# Fitting a nanobody to an MmcQ/YjbR family protein

How can a binder cover an oily surface while satisfying the charged and polar groups around it? That is the problem posed by this site on an MmcQ/YjbR family DNA-binding protein, where methionines and aromatic rings lie beside loops bearing acids and bases.

Target sequence: MSYEQVISKIVREEGVEHSTMMSTPCIRYKGQFMSMMFDRENALIIKVSADRVNELIAQGRGLEFNFTKKRFKEWVLIPLDYEADYESYIYEALEYAKTKA

Starting nanobody (VHH): EVQLVESGGGLVQPGGSLRLSCAASGFNFGSSFLSWVRQAPGKGLEWVATIMMFLDYTDYVDSVQGRFTISRDNAKKSLYLQMNSLRAEDTAVYYCARRSVGAPPDNVSAWKRGQGTLVTVSS

Backbone model:
């Protein structure tokens, strides 16, 4: 499913909301950042555990978020090539956000 | 398609100031990041500064830290570089540049950039 299709579905989940990050659309669970689309070459950002980030990168499913000197150890980029799996990845981000709430 | 158009270059004396502008189109300005890069005469491209639009994040090469300020105007889809306390070694063609997702951060020559604007710092 596309990002837009997934978020139209997932905002029905309790505590999930449309939000912004510096005026850019994102989704949050009870204030916790979950996911957003990044750049026009299109990758999904999801927030998951640092171990899960490393696993996704090792599997070739994720790319490091390396646009800053500070490391975002809990952020991973999911290329558009895996758009069919975006629903699964965004629900992973929801489950991780619930562990933080 | 991505378009980046730089302006504001010129001749300035050492210790002077200039403000560069970059008009951006063809991508989601607010969910991206943009950089300034420069090429001194006879040299390769050097990264100067980056701003991440959806974070409150800026970063600079050490040689310009404290002298240059990167900024943006989201409504105008414009990127700026305020250059103060200019030195002869700041003489270069300055480009507004955008790195593709997944591209290595150390391959500046592969980044999308405009035609550039010339800054000459000379007595």
């Amino acid at each position: 499913m596309s990002y837009e299709q997934v978020i139209s579905k997932i905002v029905r989940e309790e505590g999930v909301e449309h939000s912004t990050m510096m005026s850019t659309p994102c989704i949050r669970y009870k204030g916790q950042f979950m996911s957003m689309m990044f750049d026009r070459e299109n990758a999904l950002i999801i927030k998951v555990s640092a171990d899960r980030v490393n696993e996704l990168i090792a599997q070739g499913r994720g790319l490091e978020f390396n646009f800053t000197k500070k490391r975002f150890k809990e952020w991973v980029l999911i290329p558009l090539d895996y758009e069919a799996d975006y629903e699964s990845y965004i629900y992973e981000a929801l489950e991780y956000a619930k562990t933080k709430a | 398609e991505v378009q980046l158009v730089e302006s504001g270059g010129g001749l300035v004396q050492p210790g002077g100031s200039l403000r560069l502008s970059c008009a951006a189109s063809g991508f989601n300005f607010g969910s991206s990041f943009l950089s300034w890069v420069r090429q001194a005469p006879g040299k390769g491209l050097e990264w100067v500064a980056t701003i991440m639009m959806f974070l409150d994040y800026t970063d600079y090469v050490d040689s310009v830290q404290g002298r240059f300020t990167i900024s943006r105007d989201n409504a105008k889809k414009s990127l700026y570089l305020q250059m103060n306390s200019l030195r002869a070694e700041d003489t270069a063609v300055y480009y507004c540049a955008r790195r593709s997702v997944g591209a290595p951060p150390d391959n500046v020559s592969a980044w999308k950039r405009g035609q550039g604007t010339l800054v000459t710092v000379s007595s």

All structures and binding effects here are computed predictions, with no experimental measurements behind them. Residues are numbered sequentially along each chain, not by an antibody scheme. Every edit is in the binder, and each mutant is compared with the parent sequence, the best design so far, which changes only when an edit is kept.

## 1. L55->I

Problem: L55 in the binder's CDR2 loop rests against target M21 and F72. What does its isomer isoleucine do?

Solution: The edit is predicted to destabilize the complex. No reliable binding pose emerges. Since both residues are hydrophobic, branching nearer the backbone may spoil the fit.

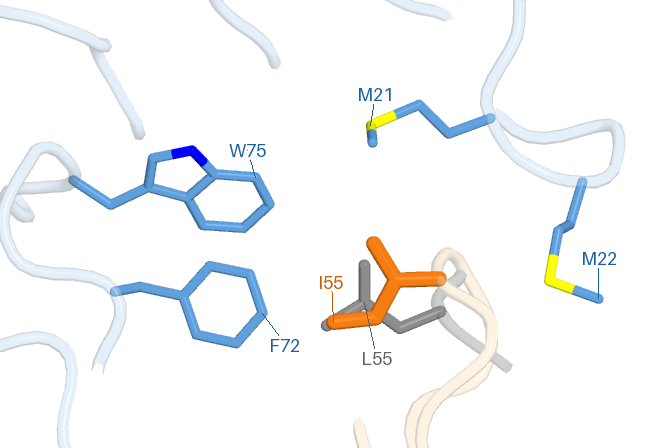
L55->I near target M21, F72 and W75, with the old side chain gray, the new one orange and target residues blue. These views use one predicted model apiece and draw its polar contacts as dashes; a bond that most other predictions lack is treated as absent in the text.

## 2. V101->K

Problem: V101 in CDR3 touches target F38, D39 and A43. How does lysine fare here?

Solution: Lysine is predicted to destabilize the complex, and the binder's placement becomes uncertain. Despite the nearby acid, a long, charged side chain probably suits this partly oily spot poorly.

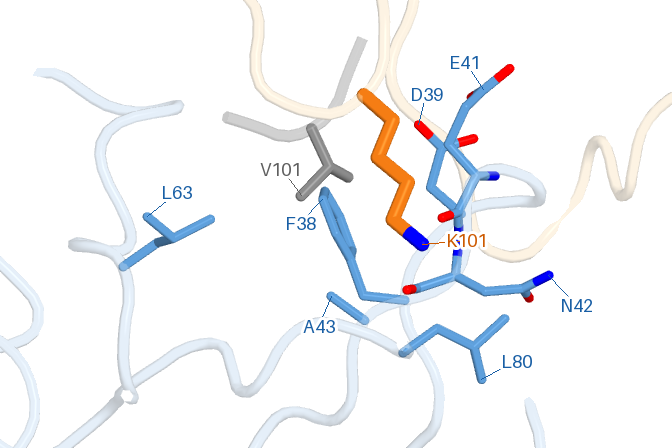
V101->K laid onto the parent's pose, beside target F38, D39 and A43.

## 3. V101->I

Problem: What if the same valine, against target F38, D39 and A43, becomes isoleucine?

Solution: Predicted stability is about the same, so valine stays. Isoleucine contacts target N42, A43 and L77, and its backbone hydrogen-bonds to N42, apparently an even trade of contacts.

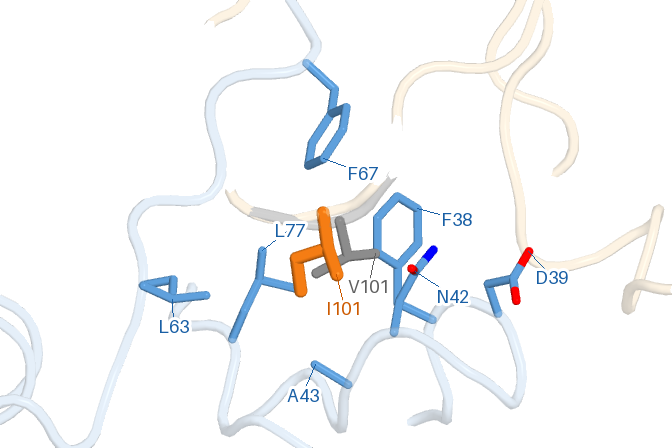
V101->I among target F38, N42, A43 and L77.

## 4. Y57->R

Problem: Y57 in CDR2 leans on target T68 and hydrogen-bonds to the backbone of K69. What happens with arginine?

Solution: This is predicted to destabilize the complex, leaving no dependable pose. Repulsion from target K69 and K70 is a plausible cause.

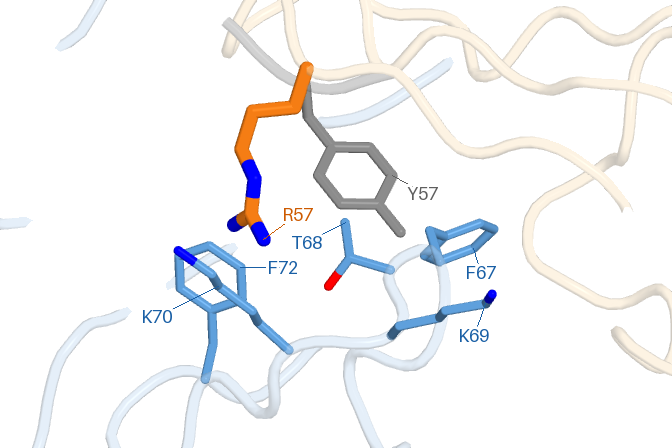
Y57->R laid onto the parent's pose, near target T68, K69 and K70.

## 5. P105->H

Problem: P105 in CDR3 only grazes target N66. What follows from histidine?

Solution: Histidine is predicted to destabilize the complex. Its contacts cannot be assigned with confidence. Proline restricts the backbone, so it may matter more for loop shape than for direct contact.

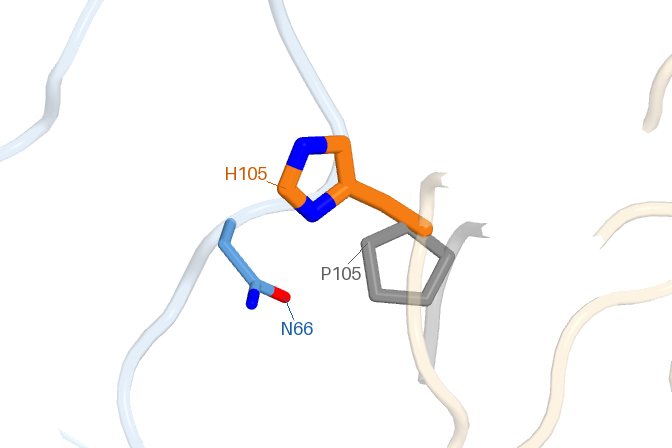
P105->H beside target N66.

## 6. M52->I

Problem: M52 in CDR2 lies against target F65 and F67. How does isoleucine compare?

Solution: The edit is predicted to stabilize the complex and is kept. I52 touches target F65 and T68. Binder W47, Y57 and D59 gain contacts with target K69, K70 and T68, respectively, although Y57 loses its hydrogen bond to K69. The shorter, stiffer side chain may let this target loop settle closer.

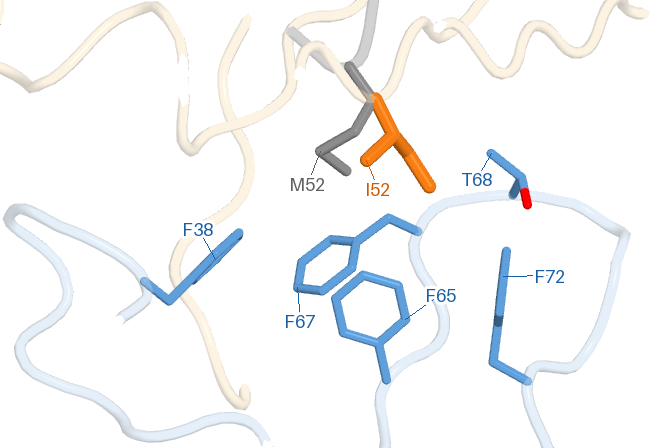
M52->I with target F65, F67 and T68.

## 7. P105->Y

Problem: In the new parent sequence, binder P105 still brushes target N66. What does tyrosine do?

Solution: It is predicted to destabilize the complex severely, and no trustworthy pose results. A bulky ring may add crowding to the loss of proline's constraint.

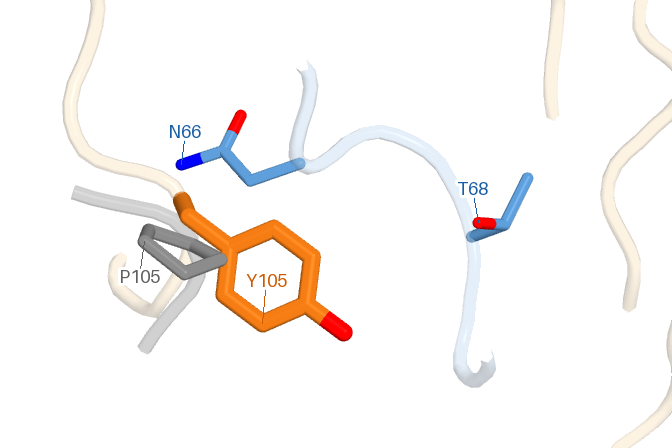
P105->Y near target N66 and T68.

## 8. R98->K

Problem: R98 in CDR3 makes only glancing contact with target D39 and R40 in this parent sequence. How does lysine compare?

Solution: The swap is predicted to destabilize the complex, even though K98 forms a salt bridge with target D39 and binder V101 gains contact with target N42. The contacts do not explain this result.

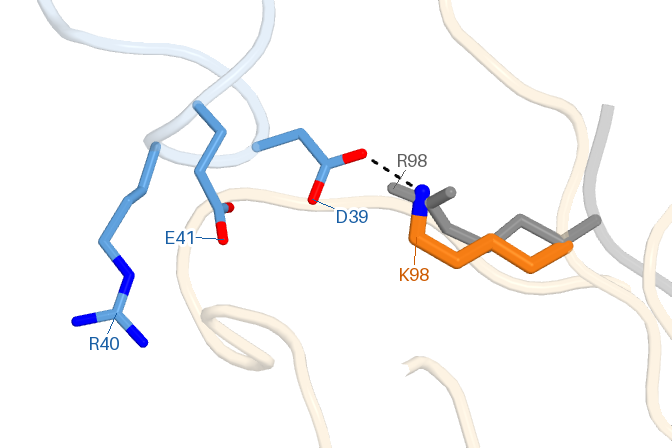
R98->K beside target D39, R40 and E41.

## 9. P105->Q

Problem: What if binder P105, just within reach of target N66, becomes glutamine?

Solution: Glutamine is predicted to destabilize the complex. It skims target N66 and T68, while binder Y57 and D59 lose their respective contacts with target K70 and T68. All three replacements fare worse than proline, consistent with a role in shaping CDR3.

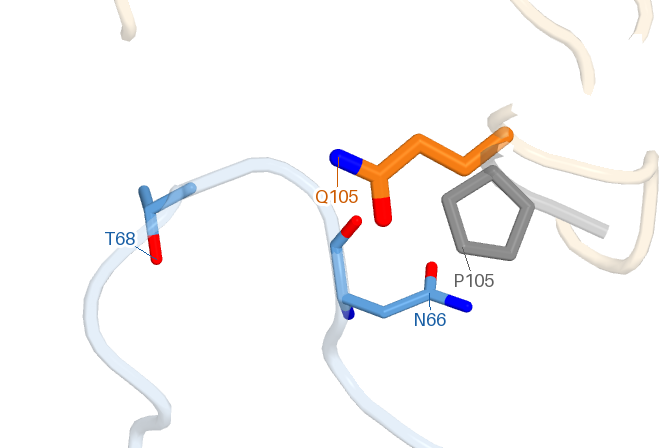
P105->Q with target N66 and T68.

## 10. Y57->Q

Problem: Binder Y57 now rests on target T68 and K70. What is the effect of glutamine?

Solution: This edit is predicted to stabilize the complex and joins M52->I in the parent sequence. Q57 keeps both contacts, while target K69 loses its contact with binder W47 and its hydrogen bond to the binder's Y60 backbone. The contacts leave the gain unexplained, though a slim, neutral, polar residue may suit this lysine-bearing loop better than tyrosine or arginine.

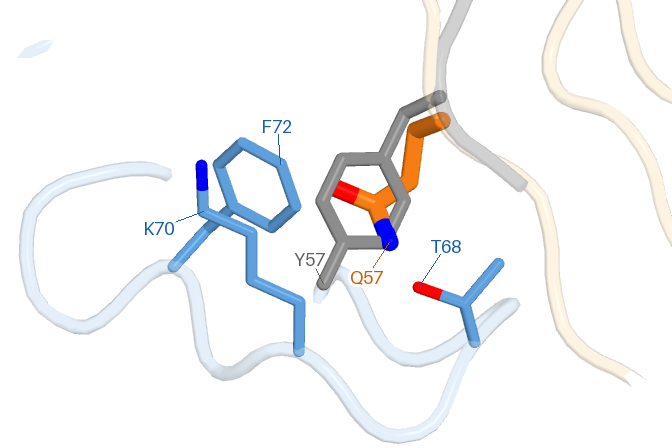
Y57->Q against target T68, K70 and F72.

## 11. S32->R

Problem: S32 in CDR1 touches and hydrogen-bonds to target D39. What does arginine do beside this acid?

Solution: Arginine is predicted to destabilize the complex greatly. It keeps the contact and forms a salt bridge, but neighbouring binder S31 loses its hydrogen bonds to the D39 backbone. The added bulk probably pushes the two backbones apart.

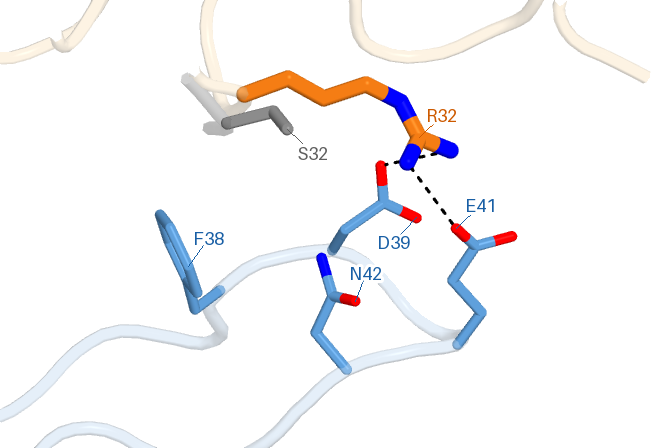
S32->R near target F38, D39 and E41.

## 12. S31->H

Problem: S31 in CDR1 hydrogen-bonds to the target D39 backbone through both its backbone and its side chain. How does histidine fare?

Solution: The change is predicted to destabilize the complex. H31 retains the backbone pairing and reaches target T24 and P25, and binder D56 meets target M22. Losing the hydroxyl's hydrogen bond, along with binder S32's packing against D39, may outweigh those gains.

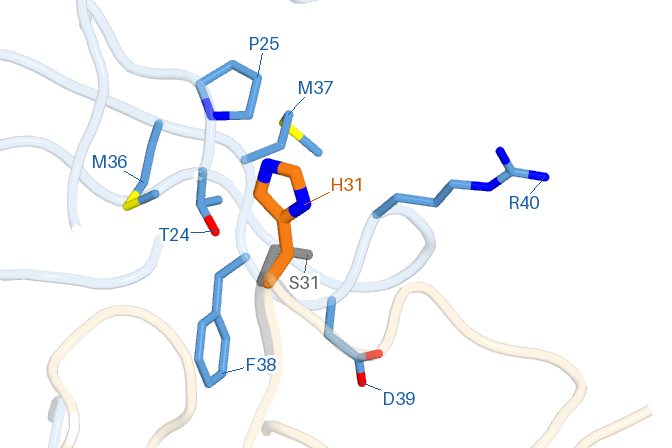
S31->H among target T24, P25 and D39.

## 13. D59->Q

Problem: D59 in CDR2 contacts target T68 and K69 and hydrogen-bonds to the K69 backbone. What changes with neutral glutamine?

Solution: It is predicted to destabilize the complex. Q59 preserves those interactions and binder D56 picks up target M22, but binder D62 loses its salt bridge with K69. Weaker charge pairing around that lysine is a likely reason.

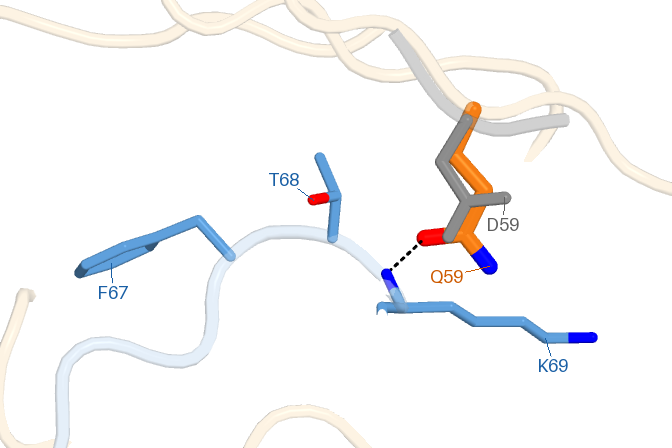
D59->Q beside target F67, T68 and K69.

## 14. F54->H

Problem: F54 in CDR2 sits among target M21, T24, M36, F38, I45, F65 and W75. What happens with a histidine ring?

Solution: The edit is predicted to destabilize the complex sharply, and the binder cannot be placed reliably. The smaller, polar ring probably fills this hydrophobic pocket poorly and is costly to remove from water.

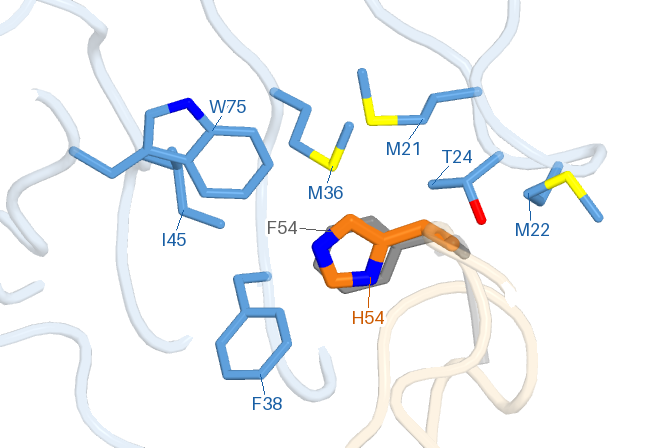
F54->H surrounded by target M21, M36, F38, I45 and W75.

## 15. S31->M

Problem: What if binder S31, hydrogen-bonded to the target D39 backbone, becomes methionine?

Solution: Methionine is predicted to destabilize the complex. Like histidine, it keeps the backbone pairing and touches target T24 and P25, while binder D56 reaches target M22. Both mutants lack serine's side-chain hydrogen bond, suggesting that the small hydroxyl serves better than extra packing.

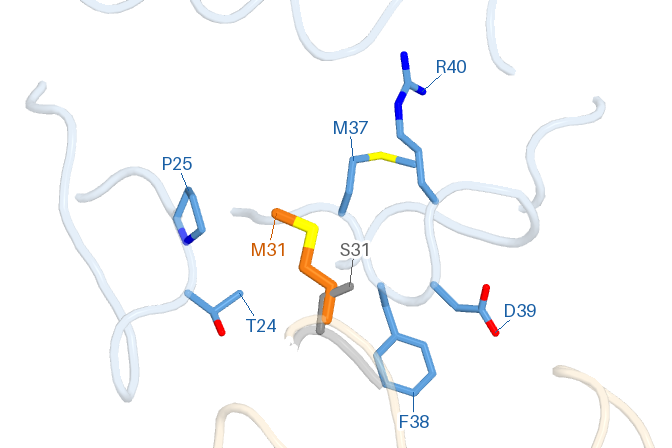
S31->M near target T24, P25 and D39.

## 16. R98->G

Problem: In the current parent sequence, binder R98 forms a salt bridge with target D39. What does glycine do?

Solution: Glycine is predicted to stabilize the complex and is carried forward. G98 has no persistent target contact, but binder Q57, framework R72 and V101 gain contacts with target F72, M22 and A43, respectively. Q57 leaves target T68, and binder S31 loses its side-chain hydrogen bond to D39, so that bond seems dispensable here. Removing a long side chain may let the binder reseat itself in a way that lysine does not allow.

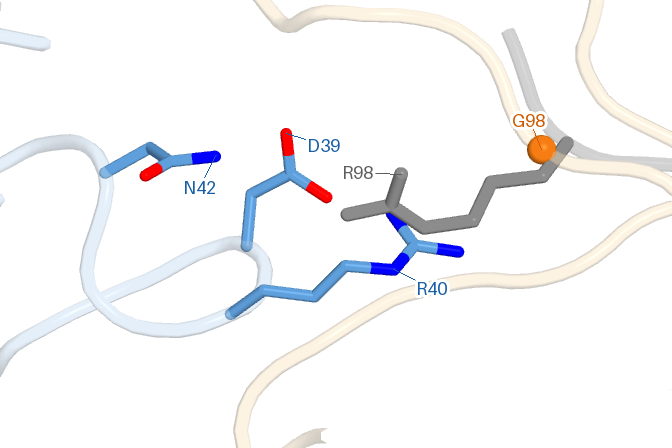
R98->G with target D39, R40 and N42.

## 17. R99->N

Problem: R99 in CDR3 hydrogen-bonds to the backbone and side chain of target N66 and lies against F67. How does asparagine compare?

Solution: It is predicted to destabilize the complex strongly. Those interactions give way to a hydrogen bond from the N99 backbone to target R40. Asparagine is probably too short to reach arginine's partners.

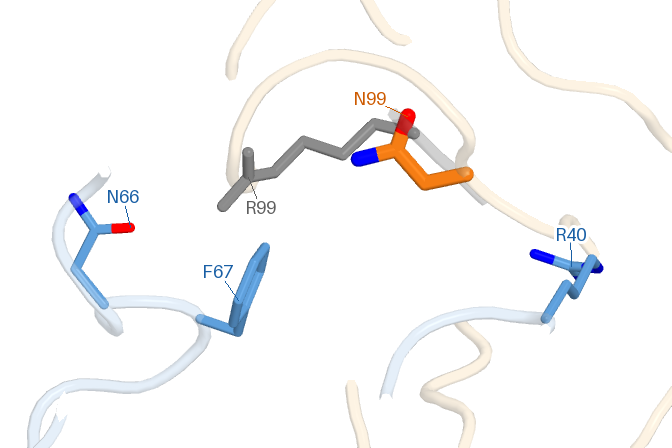
R99->N near target R40, N66 and F67.

## 18. L34->D

Problem: L34 in CDR1 makes no lasting contact with the target. What follows from aspartate?

Solution: This is predicted to destabilize the complex by a wide margin. D34 makes no lasting contact either, yet binder G30 and S31 lose their backbone hydrogen bonds to target T24 and D39, and binder F33 parts from target F38. Leucine likely supports CDR1 from within, where a charge would distort it.

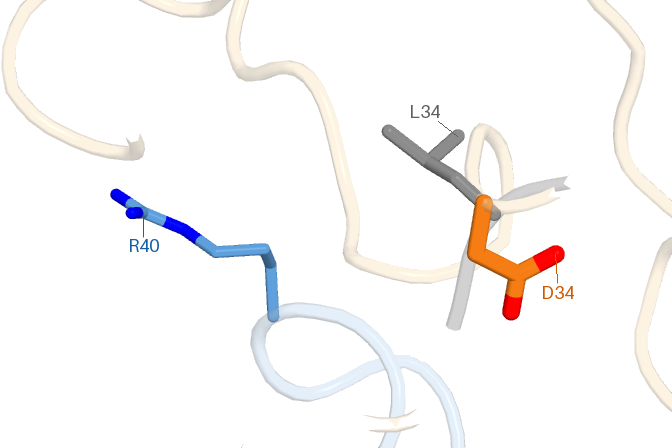
L34->D shown with target R40.

## 19. F27->W

Problem: F27 in CDR1 rests against target R40. What does the larger tryptophan do?

Solution: The edit is predicted to leave stability essentially unchanged and is not kept. W27 still touches R40, while binder V101 loses contact with target A43. Either ring seems able to lie against the arginine.

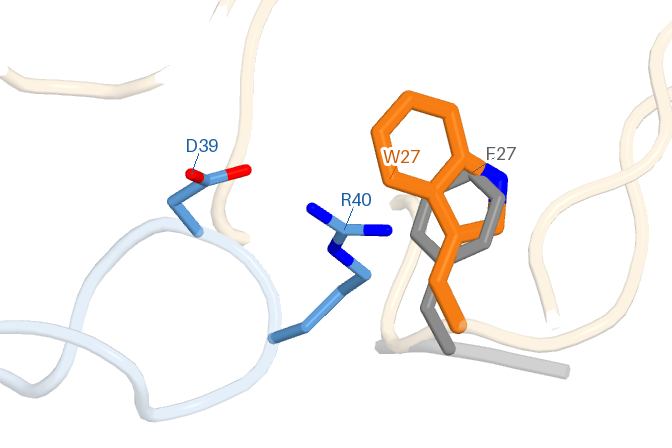
F27->W beside target D39 and R40.

## What this target wants from a binder

The best design carries M52->I + Y57->Q + R98->G, which together are predicted to stabilize the complex greatly relative to the start. Its interface is modelled with confidence.

Final sequence: EVQLVESGGGLVQPGGSLRLSCAASGFNFGSSFLSWVRQAPGKGLEWVATIIMFLDQTDYVDSVQGRFTISRDNAKKSLYLQMNSLRAEDTAVYYCAGRSVGAPPDNVSAWKRGQGTLVTVSS

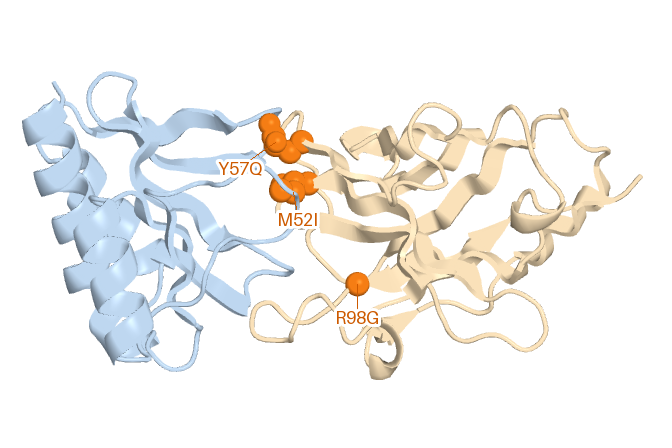
The whole final complex, with the target pale blue, the binder pale orange and side chains that differ from the start as orange spheres.

The predictions favor a hydrophobic centre. Binder F54 fills the pocket lined by target M21, M36, F38, I45, F65 and W75, supported by binder F33, I52 and L55. Valine or isoleucine suits binder position 101.

Around that centre, they favor closely fitted polar groups. Small serines at binder positions 31 and 32 sit by target D39, binder R99 reaches target N66, and the binder's neutral Q57 and acidic D59 face the target loop bearing K69 and K70. Binder L34, G98 and P105 are preferred despite little direct contact, probably because they shape or seat the loops.

The predictions argue against a polar ring at binder position 54, isoleucine at 55, positive charge at 57 or 101, bulk at 31 or 32, a short side chain at 99, an acid at 34, and replacing proline at 105. A new salt bridge is no guarantee of progress: both R32 and K98 pair with target D39, and both are predicted to weaken binding.